# Shaping a nanobody against a bacterial acetyltransferase

The target, [ribosomal protein bS18]-alanine N-acetyltransferase from Bacillota: MRPEDLDRVVEIENSAFLTPWSRSSFEAELRSNSKAHYMVACEGEEVVAYIGAWFIFEEAHITNIAVDSSRRGRGIGDRLLTEFVEYCRARSIKRMTLEVRKSNEVAIRLYKKHDFKTLGVRKGYYTDTGEDALLMWKVL

The starting binder, a nanobody of 115 residues: QVQLQESGGGLVQAGGSLRLSCAVSGIISQIDAMYWYRQAPGKQRELVAIIGDLLGARYADSAKGRFTISRDNTKNTVYLQMDNLKPEDTAVYYCNARAQRRMYWGQGTQVTVSS

Folding the sequences together gives this model.
Amino acid sequence: MRPEDLDRVVEIENSAFLTPWSRSSFEAELRSNSKAHYMVACEGEEVVAYIGAWFIFEEAHITNIAVDSSRRGRGIGDRLLTEFVEYCRARSIKRMTLEVRKSNEVAIRLYKKHDFKTLGVRKGYYTDTGEDALLMWKVL
Amino acid sequence: QVQLQESGGGLVQAGGSLRLSCAVSGIISQIDAMYWYRQAPGKQRELVAIIGDLLGARYADSAKGRFTISRDNTKNTVYLQMDNLKPEDTAVYYCNARAQRRMYWGQGTQVTVSS
């Protein structure tokens, strides 16, 4: 992910999340957070999805993953997650974690396809809805 | 929406011990991990230990065998027990929380280890 990608990344973020990151938050991640690792997916020159994580010791804690709502159902998220898992493996990451809304069945199916397992539940994690989060975990 | 306050720093002789505390308040249900970082003068801030709600404790190589992170959920407090302290452990120690996709930092507490 480059600064030039941020117009599209922010657009996707705003449509994907009820409490989106600001543009300045993404800028800070790219400029100042050496543990932050971000990857974009493009169709031609257009950014259509992104994924990011914080590398903590030998773990990648996924912070953001979203696909442009007009481009969902085309395997973009699957390909992006495939590439990001390999990116992490090449950098000696041994475990990956993420949180996902309990109701997000599409995302949960995608993560299970990539061998993420449910490790536990965080009650009331999403304050906007009061919804629980699944903590999911993958060994690389 | 998470507030962190460190305490327990101070001056100690090499070989001694200290226990740092981090009091946590605010929307605690959003916290997915707690961290201790330290920053020595002229150096970058470095991660020392992490404890997750479901994943347990992990440590930097420099801390393994000497430092223990723990958590008391009834008091909403995270601890860093530091044993066999060395002058190179001298730093400002920061408590940090990850809540959803955001990091929250405490103000730091000074640890000074004299030879």

Residues are numbered sequentially along each chain, without an antibody numbering scheme. All structures and binding effects are model predictions, and experiments might show something different.

The site consists mostly of target strands and loops. The nanobody's first binding loop, CDR1, meets the target loop carrying Tyr125 and Thr127. CDR2 and the adjacent framework cover target Phe57 and reach the strand running from Leu119 to Arg122. CDR3 lies against target Trp21 and Trp54, and its Arg98 and Arg101 form salt bridges with target Glu99 and Glu13, respectively.

Each variant is made from, and compared with, the parent sequence, meaning the best design up to that point.

## CDR1 and CDR3 among the target's aromatic and charged residues

The first variant combines Asp32→His and Arg102→Gly, and its predicted binding is far weaker than that of the starting sequence. In the parent, binder Asp32 rests against target Arg122 and hydrogen-bonds to Tyr125, although it also lies near the like charge of target Glu99. Binder Arg102 only grazes the target around Trp21.

The variant cannot be placed reliably on the target, so it has no new contacts to interpret. A bulky ring at position 32 or a more flexible CDR3 could be responsible, but the effects cannot be separated. Neither substitution is kept.

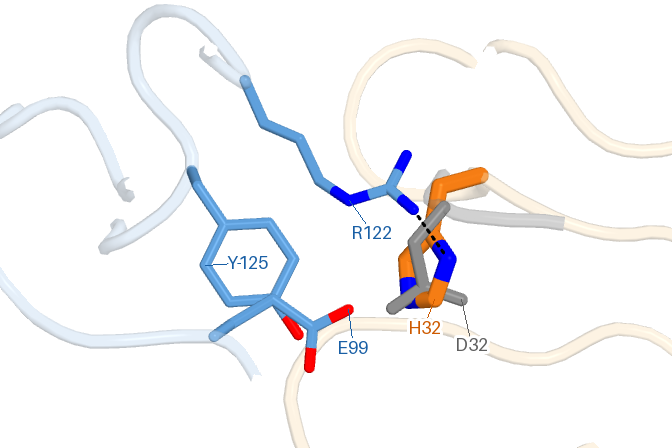
Asp32→His is shown with the old side chain in gray, the new one in orange, and target Glu99, Arg122 and Tyr125 in blue. Dashes in these pictures mark polar contacts in a single prediction; the text counts only contacts that most of the models share.

Applied to this binder, Asn96→His is predicted to benefit binding. Asn96, at the base of CDR3, has no consistent contact with the target, while histidine just reaches target Lys35. So faint a contact explains little, but binder Arg101 also gains a hydrogen bond to target Asn64, which suggests that the loop settles a little differently. His96 enters the parent sequence.

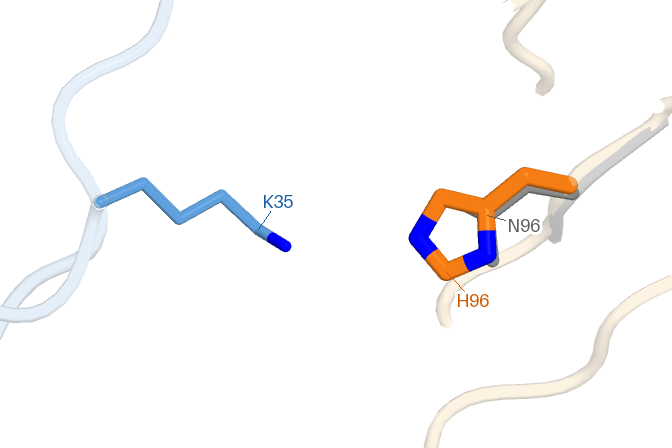
Asn96→His is shown beside target Lys35.

With Arg101→Asn, the binder's modelled hold on the target becomes far looser. Besides pairing with target Glu13, the arginine lies against Phe17, Trp21 and Thr63 and hydrogen-bonds to Asn64 and the backbone of Thr19. With asparagine, no dependable binding arrangement emerges.

Arginine offers a long stem for aromatic neighbors and a charged tip for polar ones, and a short, neutral amide probably cannot serve both. Arg101 stays.

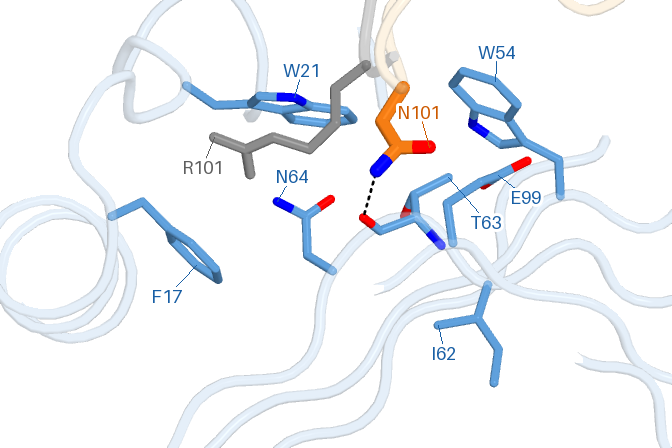
Arg101→Asn is shown among target residues including Phe17, Trp21, Thr63 and Asn64.

Met103→Gly in CDR3 is expected to raise affinity for the target. Methionine leans on target Trp54, and glycine gives up nearly all of that contact. In exchange, binder Tyr35 and His96 both come to rest against the same tryptophan.

A reasonable inference is that the long side chain keeps these rings from approaching. A residue can touch the target and still obstruct a better fit by its neighbors. Gly103 is carried forward with His96.

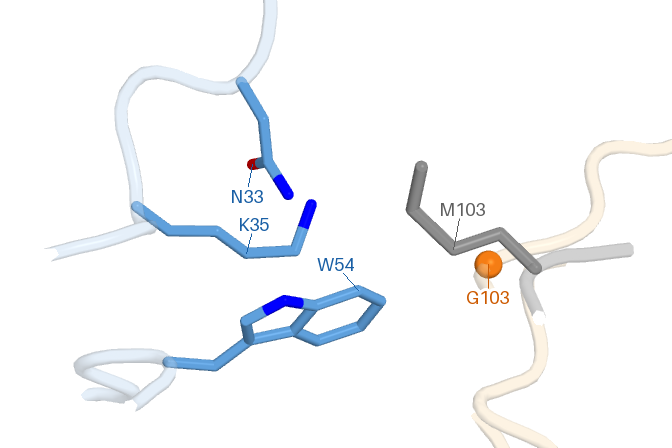
Met103→Gly is shown with target Asn33, Lys35 and Trp54.

## CDR2 and CDR1, from target Phe57 to Tyr125

For the binder carrying Ile50→Phe and Leu54→Ala, both in CDR2, association is predicted to be strongly disfavored relative to the parent sequence. Phenylalanine keeps the isoleucine's contacts with target Ile56 and Phe57 and adds His61. Alanine still meets target Leu119 but loses the leucine's contacts with Gly120 and Leu135.

Binder Arg98 and Arg101 gain hydrogen bonds, while binder Arg58 ends up near the like charge of target Arg95. Lost nonpolar contact, crowding by the ring and charge repulsion are all plausible costs, and neither substitution can be blamed alone. Both are dropped.

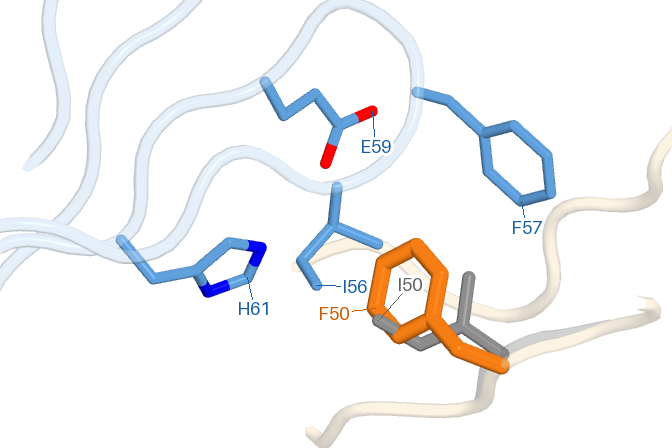
Ile50→Phe is shown with target Ile56, Phe57, Glu59 and His61.

In CDR1, Ser29→Ala and Asp32→Ser together boost predicted binding. Binder position 29 stays at the fringe, skimming target Tyr125 and Thr127 as serine, and Gly124 and Tyr125 as alanine. In this parent, binder Asp32 has a salt bridge to target Arg122 and a hydrogen bond to Tyr125. Serine gives these up, but remains against Tyr125 and hydrogen-bonds through its backbone to Arg122. Binder Arg102 also gains contact with target Trp21.

Removing a negative charge beside target Glu99 may be worth more than the salt bridge, though the contribution of each substitution is unknown. Both join the parent sequence.

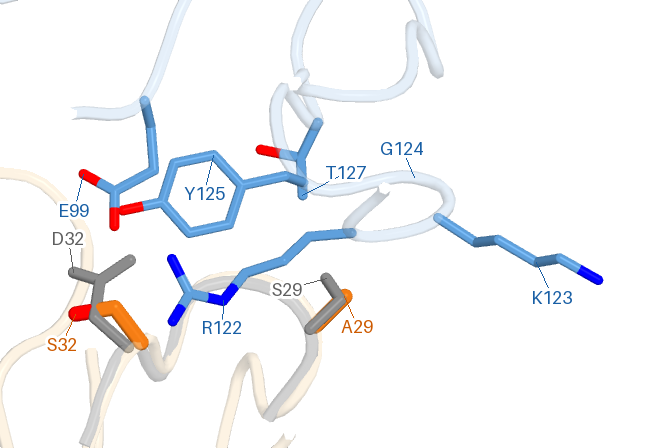
Asp32→Ser and Ser29→Ala are shown with target residues including Glu99, Arg122, Tyr125 and Thr127.

## CDR3 at target Trp21 and Trp54

The Arg101→Leu variant is assessed next, and its computed binding is far weaker than the parent's. Leucine still contacts target Thr63 and Asn64, and its backbone hydrogen-bonds to Trp21. Gone are the salt bridge to target Glu13, the hydrogen bonds to Thr19 and Asn64, and the close fit against Phe17 and Trp21.

Since neither a polar amide nor a hydrocarbon replaces arginine, this site appears to need reach and positive charge together. The parent is unchanged.

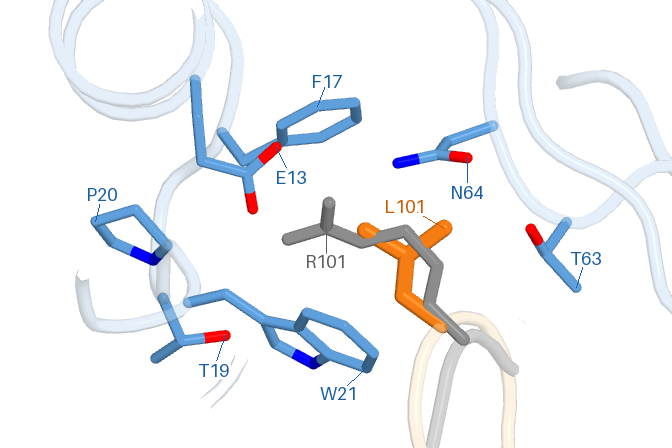
Arg101→Leu is shown with target residues including Glu13, Phe17, Trp21, Thr63 and Asn64.

Applied to the parent sequence, Gly103→Gln is predicted to be detrimental to binding. Glutamine lies against target Trp54, much as methionine does. Binder Tyr35 and His96 lose their contacts with that ring, and His96 also loses the hydrogen bond that it makes to target Lys35 in the parent.

Polar glutamine and nonpolar methionine both fare worse than glycine, which points to size as the problem. Gly103 is retained.

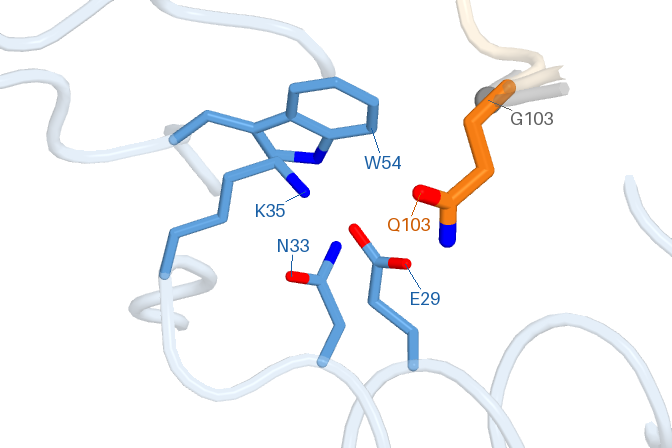
Gly103→Gln is shown with target Glu29, Asn33, Lys35 and Trp54.

## Along the target segment from Leu119 to Thr127

The substitution Ser32→Tyr loosens the binder's predicted hold. Tyrosine keeps contact with target Tyr125, lies along Arg122 and hydrogen-bonds to the backbone of Lys123, but the serine's backbone hydrogen bond disappears. Binder Asp53, Arg101 and Arg102 also lose close contact with target Arg122, Asn64 and Trp21, respectively.

The large ring seems to win local contacts at the expense of the wider fit. Ser32 stays.

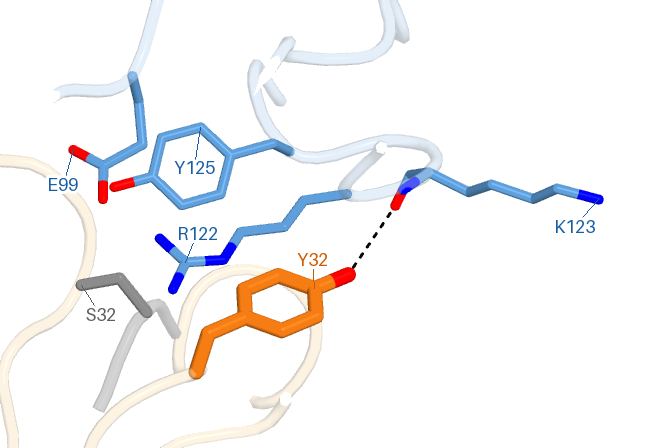
Ser32→Tyr is shown with target Glu99, Arg122, Lys123 and Tyr125.

Gln30→Thr in CDR1 is expected to leave affinity about the same. Glutamine touches and hydrogen-bonds to target Thr127, whereas the shorter threonine only brushes Tyr125 and Thr127. The lost bond apparently contributes little, perhaps because water can satisfy the same groups. The parent keeps Gln30.

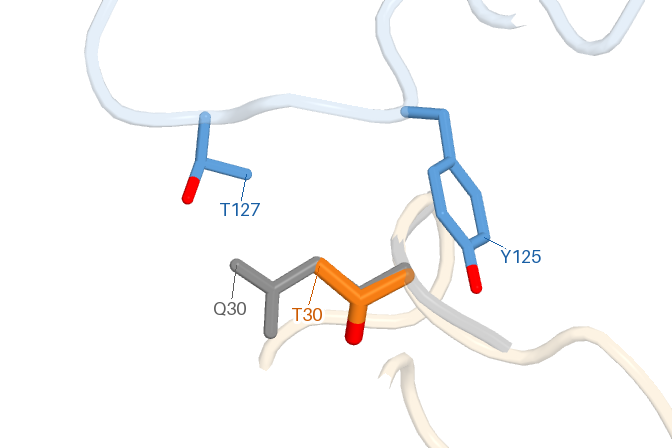
Gln30→Thr is shown beside target Tyr125 and Thr127.

For the binder carrying Leu54→Tyr, modelled association is on par with the parent sequence. Leucine covers target Gly120 and Leu135. Tyrosine keeps these contacts, extends to Leu119 and Val121, and hydrogen-bonds to the Val121 backbone. The added contacts bring no clear advantage, possibly because stripping water from the hydroxyl offsets them. The substitution is not adopted.

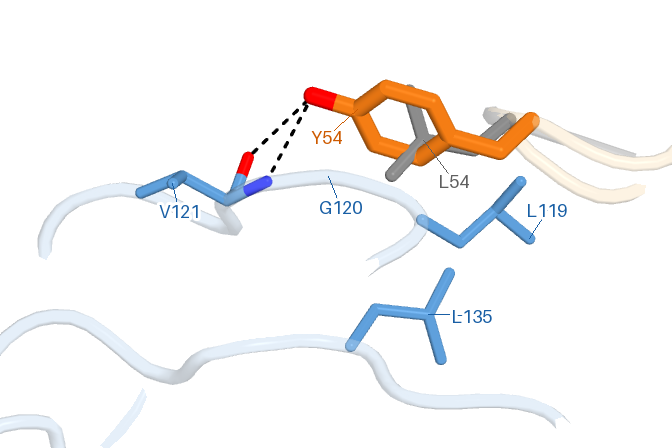
Leu54→Tyr is shown with target Leu119, Gly120, Val121 and Leu135.

At the same binder position, Leu54→Ile does not appreciably alter predicted binding. Isoleucine covers target Gly120 and Leu135 as leucine does, although binder Arg101 fits less closely against target Asn64. This patch appears to accept sizable hydrophobic side chains of several shapes. Leu54 remains.

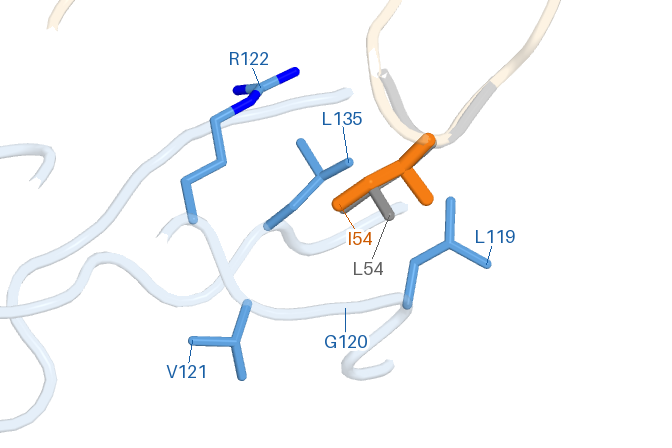
Leu54→Ile is shown with target Leu119 through Arg122 and Leu135.

In the Ser32→Asn variant, computed binding is about equal to the parent's. Asparagine preserves the serine's contacts and adds hydrogen bonds to target Glu99 and Tyr125. Meanwhile, binder Asp53 loses its close fit against target Arg122, and binder Gln100 loses a backbone hydrogen bond to target Tyr125, so gains and losses may cancel.

Asparagine is close to aspartate in size but neutral, and its tolerance fits the idea that charge is the drawback of Asp32. The parent keeps Ser32.

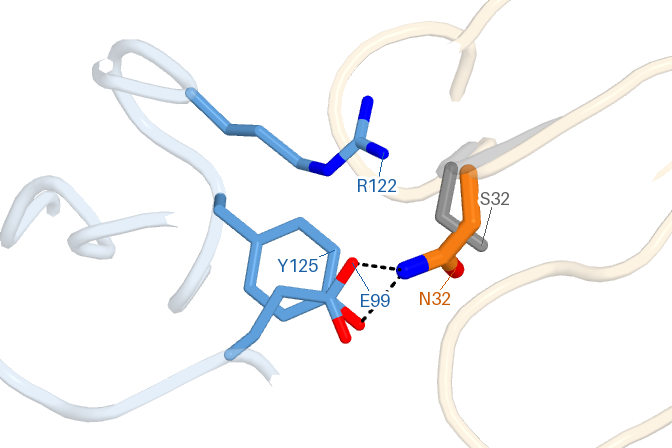
Ser32→Asn is shown with target Glu99, Arg122 and Tyr125.

## Around target Trp54, Ile56 and Phe57

Applied at the base of CDR3, His96→Tyr is predicted to be highly detrimental to binding. Like histidine, tyrosine hydrogen-bonds to target Lys35 and contacts Trp54, and it also presses against the lysine. Binder Ser32 gains contact with target Arg122 as well.

The losses lie elsewhere: binder Tyr35, Arg98 and Arg101 no longer sit snugly against target Trp54, Thr63 and Asn64, respectively. Histidine may be large enough to reach the target where asparagine does not, yet compact enough to leave its neighbors in place. His96 is retained.

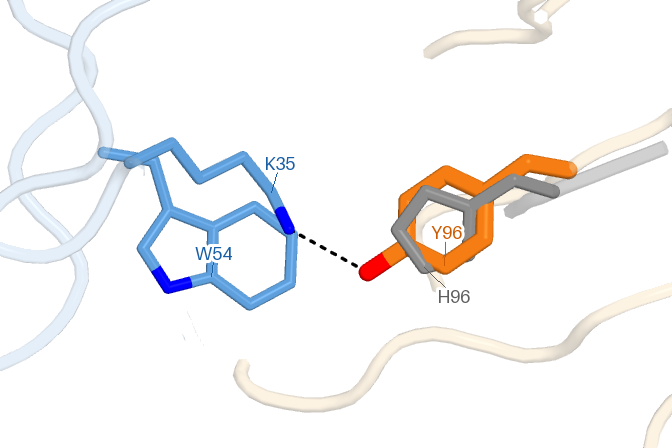
His96→Tyr is shown with target Lys35 and Trp54.

Changing CDR1 by Tyr35→His gives a looser modelled hold on the target. Tyrosine spans target Trp54 and Ile56, while histidine scarcely reaches Ile56. Binder His96 loses its hydrogen bond to target Lys35, and binder Arg98 and Arg101 lose close contact with target Thr63 and Asn64. The larger ring probably both covers this hydrophobic patch and supports CDR3. Tyr35 stays.

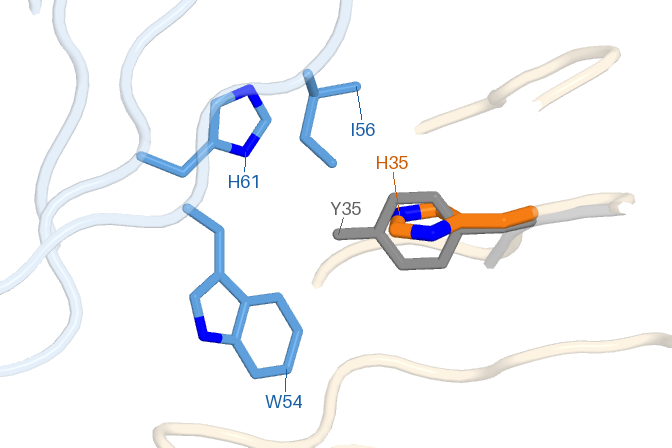
Tyr35→His is shown with target Trp54, Ile56 and His61.

Ile50→Pro in CDR2 is expected to lower affinity sharply. Isoleucine nestles against target Ile56 and Phe57, but the proline variant yields no trustworthy complex, so its contacts cannot explain the result. Proline restricts the backbone and lacks an amide hydrogen, and it may distort the strand that presents CDR2. Ile50 is kept.

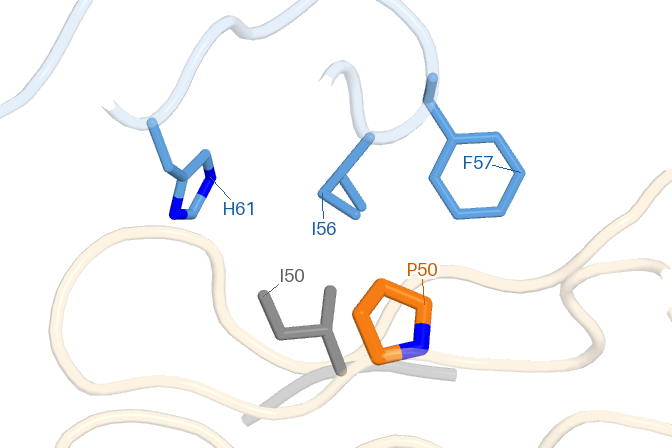
Ile50→Pro is shown with target Ile56, Phe57 and His61.

For the binder carrying Tyr59→His in CDR2, predicted association is on par with the parent sequence. Either ring makes only glancing contact with target Phe57, which probably explains the tolerance. Binder Arg101 loses its close fit against target Asn64, but that loss accompanies neutral and harmful substitutions alike and says little by itself. The parent is unchanged.

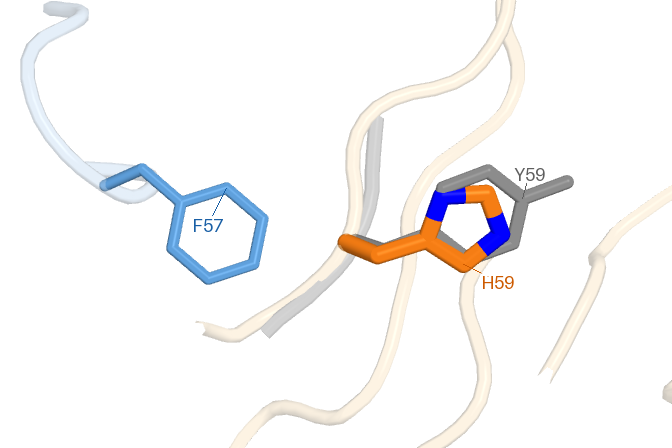
Tyr59→His is shown beside target Phe57.

## The whole interface

The best design overall carries Ser29→Ala, Asp32→Ser, Asn96→His and Met103→Gly. It is predicted to bind far better than the starting nanobody, and its interface is modelled with confidence.

Its sequence: QVQLQESGGGLVQAGGSLRLSCAVSGIIAQISAMYWYRQAPGKQRELVAIIGDLLGARYADSAKGRFTISRDNTKNTVYLQMDNLKPEDTAVYYCHARAQRRGYWGQGTQVTVSS

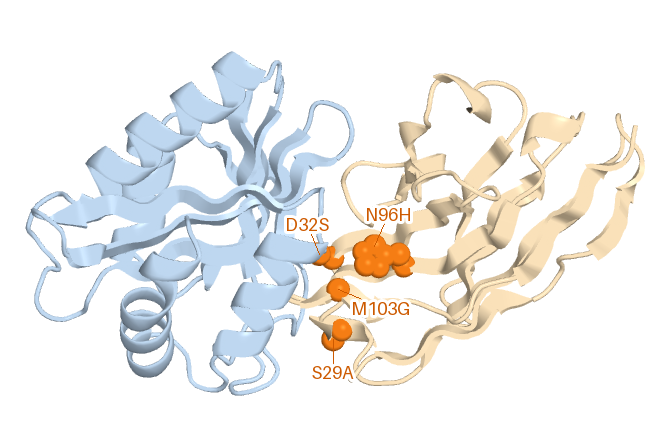
The final complex is shown with the target in pale blue, the binder in pale orange, and the side chains that differ from the start as orange spheres.

The predictions favor a binder anchored by Arg101, whose length and charge suit target Glu13 and the aromatic residues nearby. Binder Asp53, Arg58 and Arg98 add salt bridges to target Arg122, Glu59 and Glu99, although no variant tests them directly.

Over target Trp54, Ile56 and Phe57, the favored binder offers tyrosine at 35, isoleucine at 50 and histidine at 96, with glycine at 103 apparently leaving room for the rings. Near target Glu99, binder position 32 does best with a small, neutral, polar residue such as serine or asparagine. Binder position 54 accepts leucine, isoleucine or tyrosine, and positions 30 and 59 tolerate the substitutions tried.

The predictions argue against shorter, neutral side chains at binder position 101, long ones at 103, tyrosine at 32 or 96, histidine at 35 and proline at 50. They also disfavor His32 with Gly102, and Phe50 with Ala54, as pairs. Above all, they favor side chains sized to preserve their neighbors' contacts over larger ones that merely add contacts of their own.